Side-chain swaps in a minibinder against reactive intermediate/imine deaminase

The target is reactive intermediate/imine deaminase.

Target sequence: MKYINTDKAPRAVGPYSQAIEAGGFLFCSGQMPIDPATNELKLFDGDAAAQTRLVLSNLKAVLAAASLELTHVVKTTVFLADMNDFTKMNEVYTAEFGTHKPARACVQAARLPKDVRVEIDAIAYKGICSGTL

Starting minibinder: GHHRRRRPFTEQEVELLEAVVYHLARYAEQYEAGENPEKAAFKMAEYGDIAIRIIARALGKEDELS

Computed backbone of the complex, before any changes:
């Protein structure tokens, strides 16, 4: 396994890496709306769309550290504190992924860390062109 | 057929199972500590499914998955 570490994304909290690479896949840790420059949580007064923009910006930074981009993502898991935020999250998500449509689970959790509205993790695949399997 | 073709794990499968063990251990610790236990349980189920599919393929038992 190879561990991914970049200062362009929020530092990992606890004993976990930002992502791990194994078997041609990248397993990205869940991203929260944390500003990577200050490592401060940005709740945006509970605005799920603003939180999703920062969450996906952080995910892109982790992917970039592995020389990947959103088009390499094959699976996302979206955790929402409240499913009523789905449309706000999805407008930003759809704009960022464009025509690329990874498999997605979207799940309400009773509480997310630090009372964030949105957390997203991902699995990416580096593809055959970057090496055999 | 009843002739199952059990085989050793490939190197890719071994690396993937190592990643699964890493994540299962991480989320099991969160679950036991009461840290976001619903999220932890969901993630354990996701990684557990990945492990089961890899293992079933190597054992020649993919038909038993449902």
């Amino acid at each position: 396994m190879k561990y991914i570490n970049t200062d362009k994304a929020p530092r990992a909290v606890g004993p976990y890496s930002q992502a791990i690479e194994a078997g041609g896949f990248l397993f990205c840790s869940g991203q929260m709306p944390i500003d990577p420059a200050t490592n401060e949580l940005k709740l945006f007064d509970g605005d799920a769309a603003a939180q999703t923009r920062l969450v996906l910006s952080n995910l892109k930074a982790v992917l970039a550290a592995a020389s990947l981009e959103l088009t390499h993502v094959v699976k996302t898991t979206v955790f929402l504190a409240d499913m009523n935020d789905f449309t706000k999250m999805n407008e930003v998500y759809t704009a960022e992924f464009g025509t690329h449509k990874p498999a997605r689970a979207c799940v309400q959790a009773a509480r997310l860390p630090k009372d964030v509205r949105v957390e997203i993790d991902a699995i990416a695949y580096k593809g055959i062109c970057s090496g055999t399997l | 057929g009843h002739h199952r073709r059990r085989r050793p794990f490939t190197e890719q499968e071994v690396e993937l199972l190592e990643a699964v063990v890493y994540h299962l251990a991480r989320y099991a610790e969160q679950y036991e500590a009461g840290e976001n236990p619903e999220k932890a349980a969901f993630k354990m189920a996701e990684y557990g499914d990945i492990a089961i599919r890899i293992i079933a393929r190597a054992l020649g038992k993919e038909d038993e998955l449902s």

All structures and binding outcomes here are computed predictions, with no experimental measurement behind them.

Step 1 swaps K39->F in the binder's second helix. The lysine lies against target F79 and forms a salt bridge with target E119. Predicted affinity falls sharply relative to the starting design, which stays the reference. The variant cannot be placed on the target with confidence, so loss of the charge pair is a plausible cause with no reliable structure to support it.

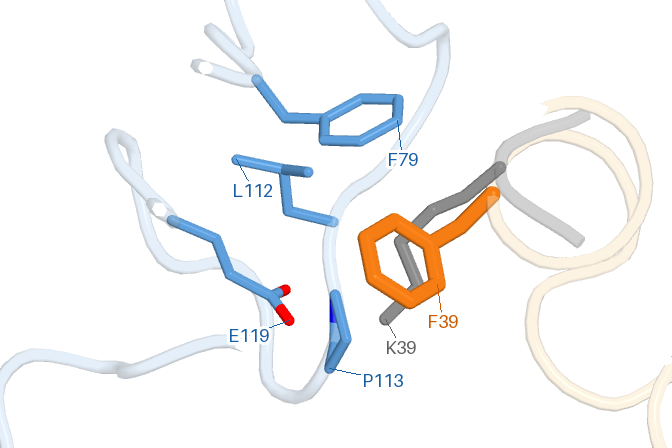
K39->F beside target F79, L112, P113 and E119, with the old side chain in gray, the new one in orange and target residues in blue. Here and below, any dashes link polar atoms that lie close in one sampled model; only those that persist from model to model count as bonds in the text.

Step 2 tries E29->D in the first helix, where the glutamate only grazes target Y16. Predicted affinity is essentially unchanged, and the swap is not kept. The shorter aspartate has no lasting contact with the target, suggesting that the original touch contributes little.

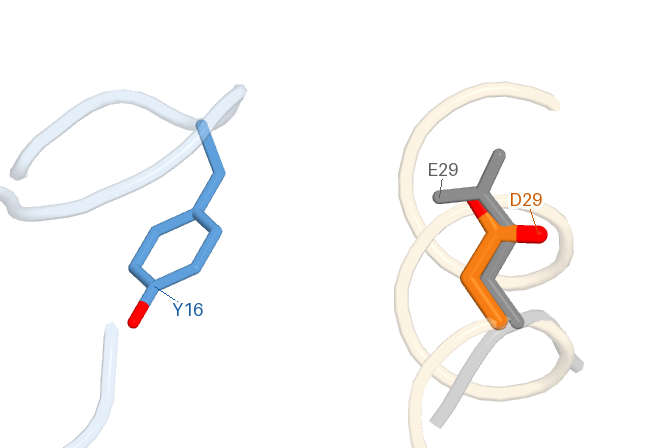
E29->D near target Y16.

Step 3 makes K43->W in the second helix, replacing a lysine that rests on target F79 and pairs with target D121. The variant underperforms badly in silico and is dropped. No dependable bound arrangement emerges. Tryptophan removes the positive charge and adds a bulky ring, and either could be responsible.

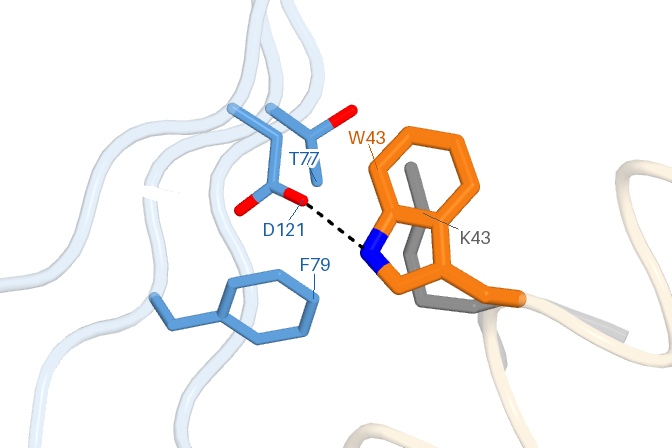
K43->W with target T77, F79 and D121.

Step 4 reverses a charge on the first helix with E18->R, at a position touching target M1. Predicted affinity falls, so the reference stands. Arginine still meets M1, and binder E15 gains a hydrogen bond to that residue's backbone. These contacts do not explain the decline.

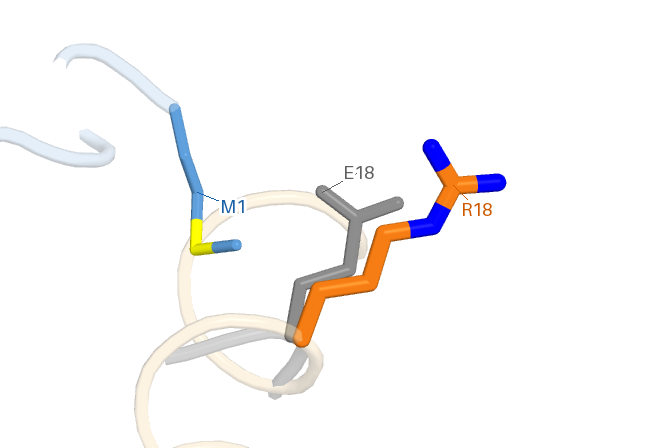
E18->R next to target M1.

Step 5 is H23->F, in the first helix, where histidine sits against target I20 and F27. This design outperforms the reference in silico and replaces it. Phenylalanine keeps both partners, and its nonpolar ring probably suits this greasy patch better than polar histidine does. Elsewhere, binder F42 gains contact with target A105, while binder E18 and Y22 ease away from target M1 and binder R26 loses a hydrogen bond to target S29.

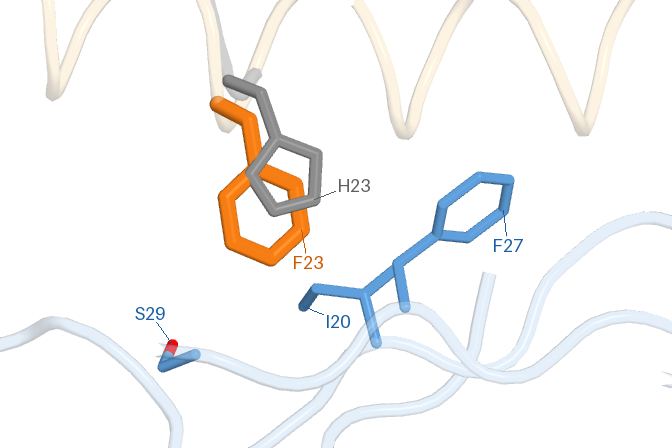
H23->F with target I20, F27 and S29.

Step 6 combines E15->D, E18->M and E38->Q. In the first helix, E15 touches target A22 and hydrogen-bonds to the target G23 backbone, while E18 skims target M1. In the second, E38 lies against target A110 and bonds to its backbone. Predicted affinity falls steeply, and all three are discarded. D15 keeps its partners and adds target M1, M18 stays marginal, and Q38 keeps the hydrogen bond without the close packing. Binder N36 and E46 also lose packing against target P113 and T77, respectively. The second helix may sit less snugly, but no single swap can be blamed.

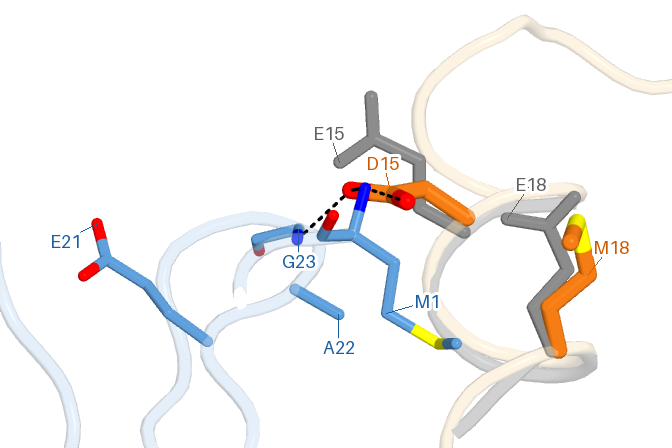
E15->D and E18->M near target M1, E21, A22 and G23.

Step 7 alters the first helix with L16->V, F23->M and Y27->A. L16 covers target G23, F25 and F27, F23 meets target I20 and F27, and Y27 just reaches target D121. In silico, the trio underperforms by a wide margin and is set aside. V16 retains only F25, M23 keeps both partners, and A27 has no persistent contact. Binder Y47 also leaves target F27. Thinner coverage of the hydrophobic strands is a likely cost, though the swaps' separate effects are unknown.

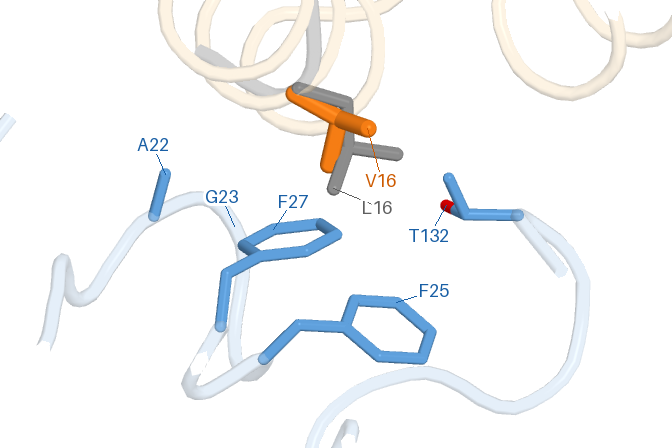
L16->V among target A22, G23, F25, F27 and T132.

Step 8 brings R5->E, R26->P and E29->D. R5 lies in a loop with no regular partner, while R26 leans on target Y16 and E29, in this reference, hydrogen-bonds to it. Predicted affinity falls, leaving the reference in place. E5 remains unengaged, P26 still touches Y16, and D29 loses the bond. Proline lacks a backbone NH and may distort the first helix, although its effect is not isolated.

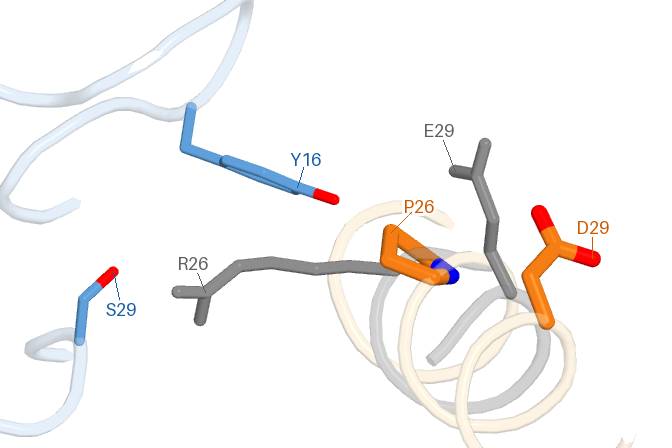
R26->P and E29->D with target Y16 and S29.

Step 9 introduces L16->R, N36->A and E38->D. L16 contacts target G23, F25 and F27. N36, in the loop between the helices, bonds to the target R111 backbone and touches target P113, and E38 engages target A110. Predicted affinity rises, and all three swaps join F23 in the new reference.

R16 gives up target F27 but stays against G23 and F25 and hydrogen-bonds to the backbones of target G23 and T132. A36 only brushes R111, while D38 holds A110 and adds target A109. Binder I50 and I54 now meet target L133, and binder R26 bonds to the target P15 backbone. Engaging the target's C-terminal tail may outweigh the lost loop contacts, but the gain belongs to the set.

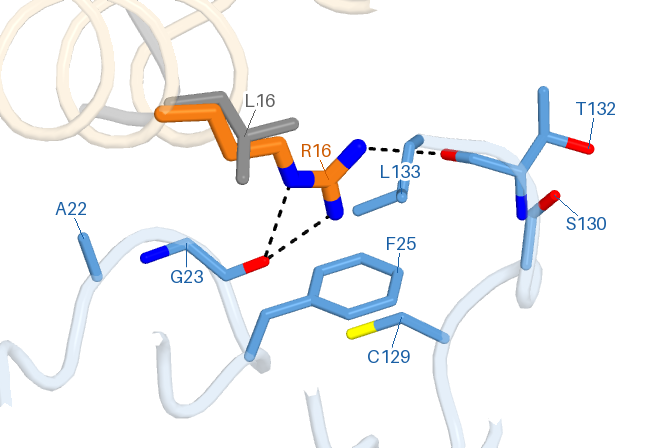
L16->R with target G23, F25 and the tail residues C129, S130, T132 and L133.

Step 10 applies K39->F to this reference, where the lysine still touches target F79 and pairs with target E119. The design strongly underperforms in silico, and lysine stays. This time a bound structure is available, with phenylalanine against target F79, L112 and E119. The salt bridge is gone, and binder F42, K43 and E46 each lose some packing. Added hydrophobic contact apparently cannot replace the charge pair.

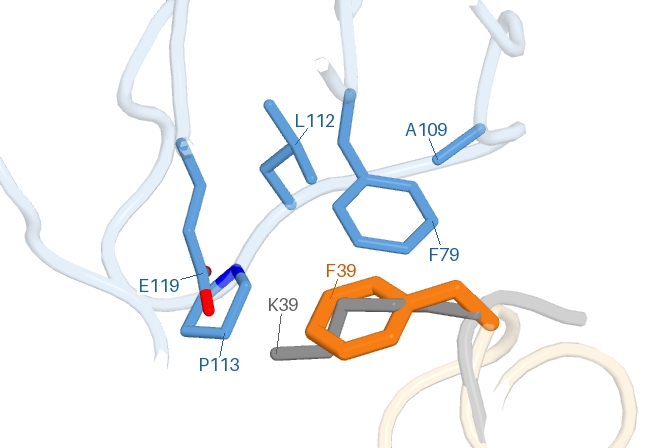
K39->F among target F79, A109, L112, P113 and E119.

Step 11 removes a hydroxyl from the first helix with Y22->F. The tyrosine contacts target Y3 and I20 and hydrogen-bonds to the backbones of target P15 and S17. Predicted affinity holds about level, and the reference keeps tyrosine. Phenylalanine loses those bonds and settles against target Y16 and I20. The bonds may bring little net benefit over bonding to water, or the shifted packing may compensate.

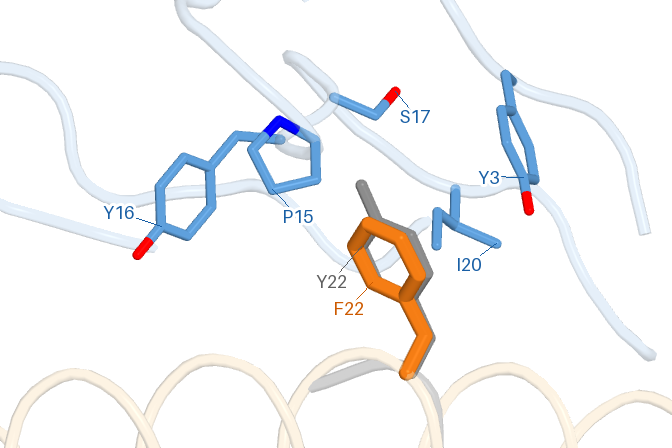
Y22->F with target Y3, P15, Y16, S17 and I20.

Step 12 puts K39->Y at the lysine that spans target F79 and E119. A large fall in predicted affinity follows, and the swap is rejected. Tyrosine contacts target F79, P113 and E119 and even hydrogen-bonds to the glutamate, while binder F42 loses target A105. Together with the phenylalanine results, this suggests that the site prefers a flexible cation to a neutral ring, even one that can donate a hydrogen bond.

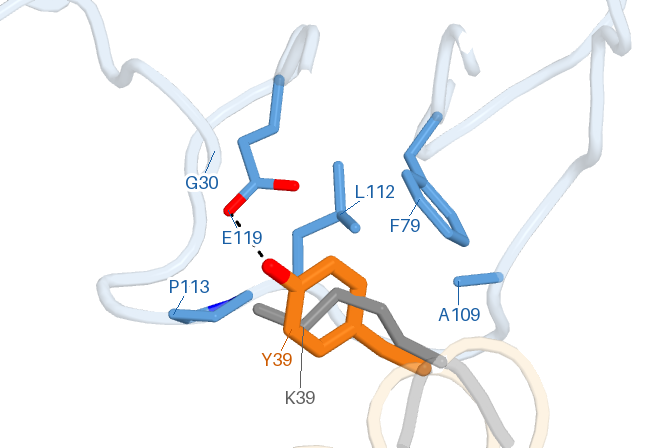
K39->Y near target F79, L112, P113 and E119.

Step 13 tests R16->Y. The arginine lies along target G23 and F25 and bonds to the backbones of target G23 and T132. The variant underperforms heavily in silico, so arginine remains. Tyrosine preserves the G23 and F25 interactions but misses T132, and binder I50, I54 and R57 all lose their contacts with target L133. This single swap supports the idea that R16 helps hold the target's tail against the second helix.

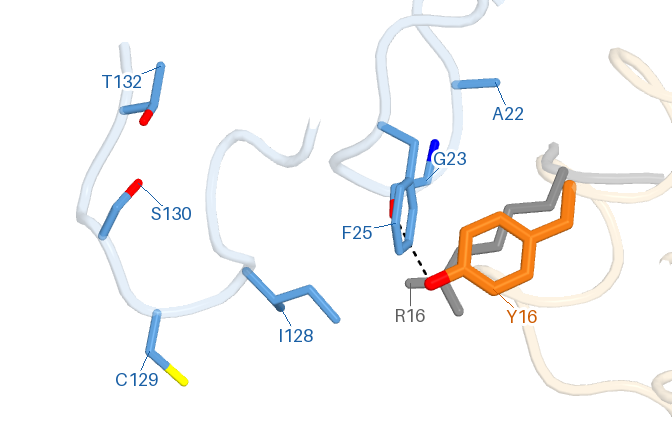
R16->Y with target G23, F25, C129, S130 and T132.

Step 14 makes E46->N in the second helix. The glutamate forms a salt bridge with target K75 and a hydrogen bond with target T77, but also sits near the like-charged target D121. Predicted affinity falls, and the reference is retained. Asparagine scarcely reaches T77 and loses K75, while binder K43 gains a salt bridge to target E119. Any relief from repulsion seems too small to repay the loss of glutamate's reach and charge.

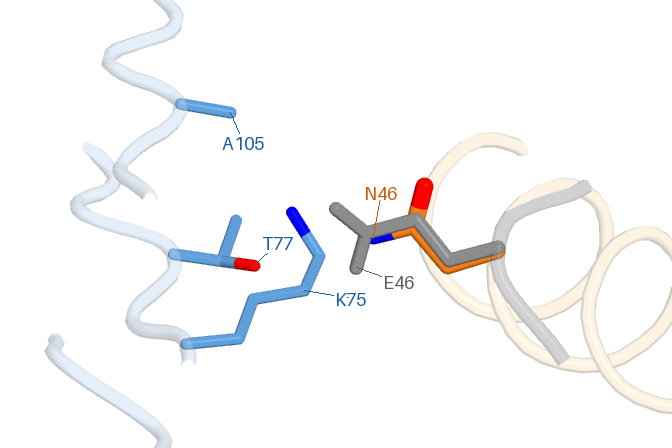
E46->N beside target K75, T77 and A105.

Step 15 groups Y22->H, R26->L and D38->W. Y22 engages target Y3, P15, S17 and I20, R26 hydrogen-bonds with target P15 and Y16, and D38 sits against target A109 and A110. The combination underperforms the reference in silico and is not carried forward. H22 keeps only I20, L26 touches Y16 without hydrogen bonds, and W38 hardly meets A110. Contacts thin at all three sites, so the cost may be shared.

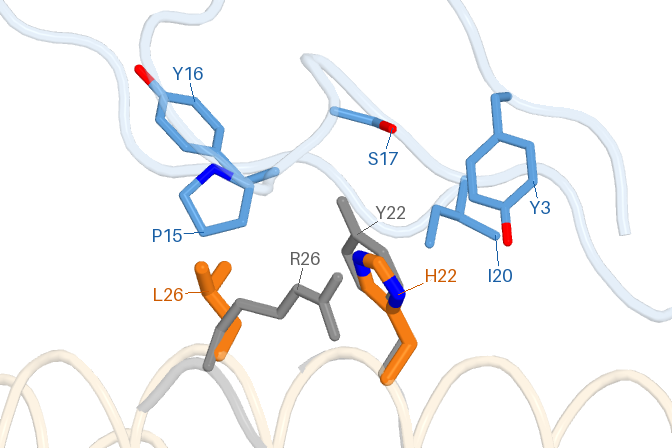
Y22->H and R26->L with target Y3, P15, Y16, S17 and I20.

Step 16 changes the second helix with D38->P, K43->L and R57->E. D38 bonds to the target A110 backbone, K43 touches target F79 and pairs with target D121, and R57 rests on target T132 while bonding to the target L133 backbone. Predicted affinity falls, and none is kept. P38 and E57 lose steady contact, L43 stays beside F79 and D121 without a salt bridge, and binder R16 lets go of T132. The missing polar links probably matter, though their individual weights are unresolved.

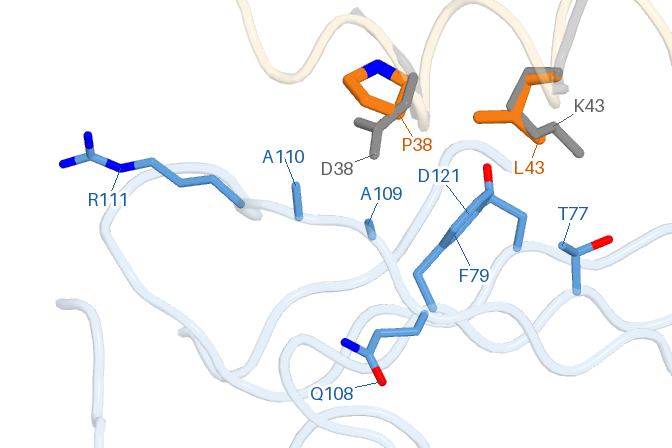
K43->L and D38->P near target F79, A109, A110 and D121.

Step 17 joins R26->I, Y27->R and E46->N. R26 bonds with target P15 and Y16, Y27 lightly touches target D121, and E46 engages target K75 and T77. In silico the design underperforms severely, and the reference is unchanged. I26 keeps only packing against Y16, R27 finds no stable partner, and N46 makes slight contact with T77. Binder R16 also loses target T132, and binder Y47 loses target F27. The fall exceeds that of E46->N alone, suggesting an added cost from one or both first-helix swaps.

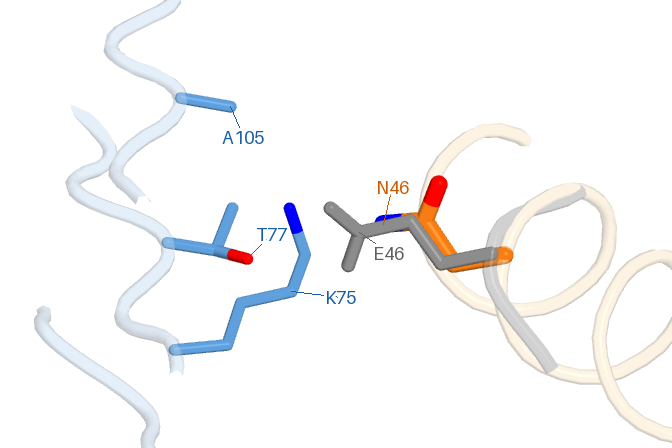
E46->N with target K75, T77 and A105.

The best design is the reference from step 9, carrying L16->R, H23->F, N36->A and E38->D. It far outperforms the starting design in silico, and its interface is predicted with confidence.

Final sequence: GHHRRRRPFTEQEVERLEAVVYFLARYAEQYEAGEAPDKAAFKMAEYGDIAIRIIARALGKEDELS

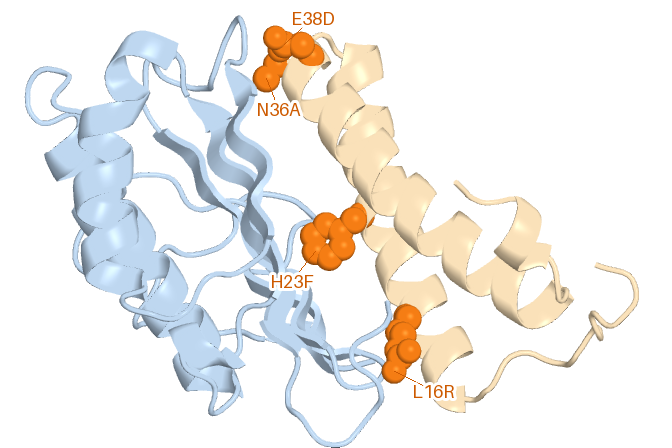
The whole final complex, with the target in pale blue, the binder in pale orange and side chains that differ from the start as orange spheres.

The predictions favor a binder that covers the target's hydrophobic strand residues and matches the charges beside them. On the first helix, they favor phenylalanine over histidine at position 23, facing target I20 and F27. At position 16 they favor arginine, whose long side chain links the backbones of target G23 and T132 and appears to help binder I50, I54 and R57 engage the tail. Position 22 accepts tyrosine or phenylalanine. R26 and D38 supply hydrogen bonds to target loops, though the evidence for both comes only from combined swaps.

On the second helix, the favored pattern is K39 opposite target E119, K43 opposite target D121, and E46 reaching target K75 and T77. These surround binder F42, which is never varied and lies across target T77, F79, A105 and V107. For predicted affinity, the changes to avoid are aromatic rings in place of K39, K43 or R16, a short neutral residue at 46, and arginine at 18. Keeping a side chain in touch with this target is often not enough in the models if its salt bridge or backbone link is lost.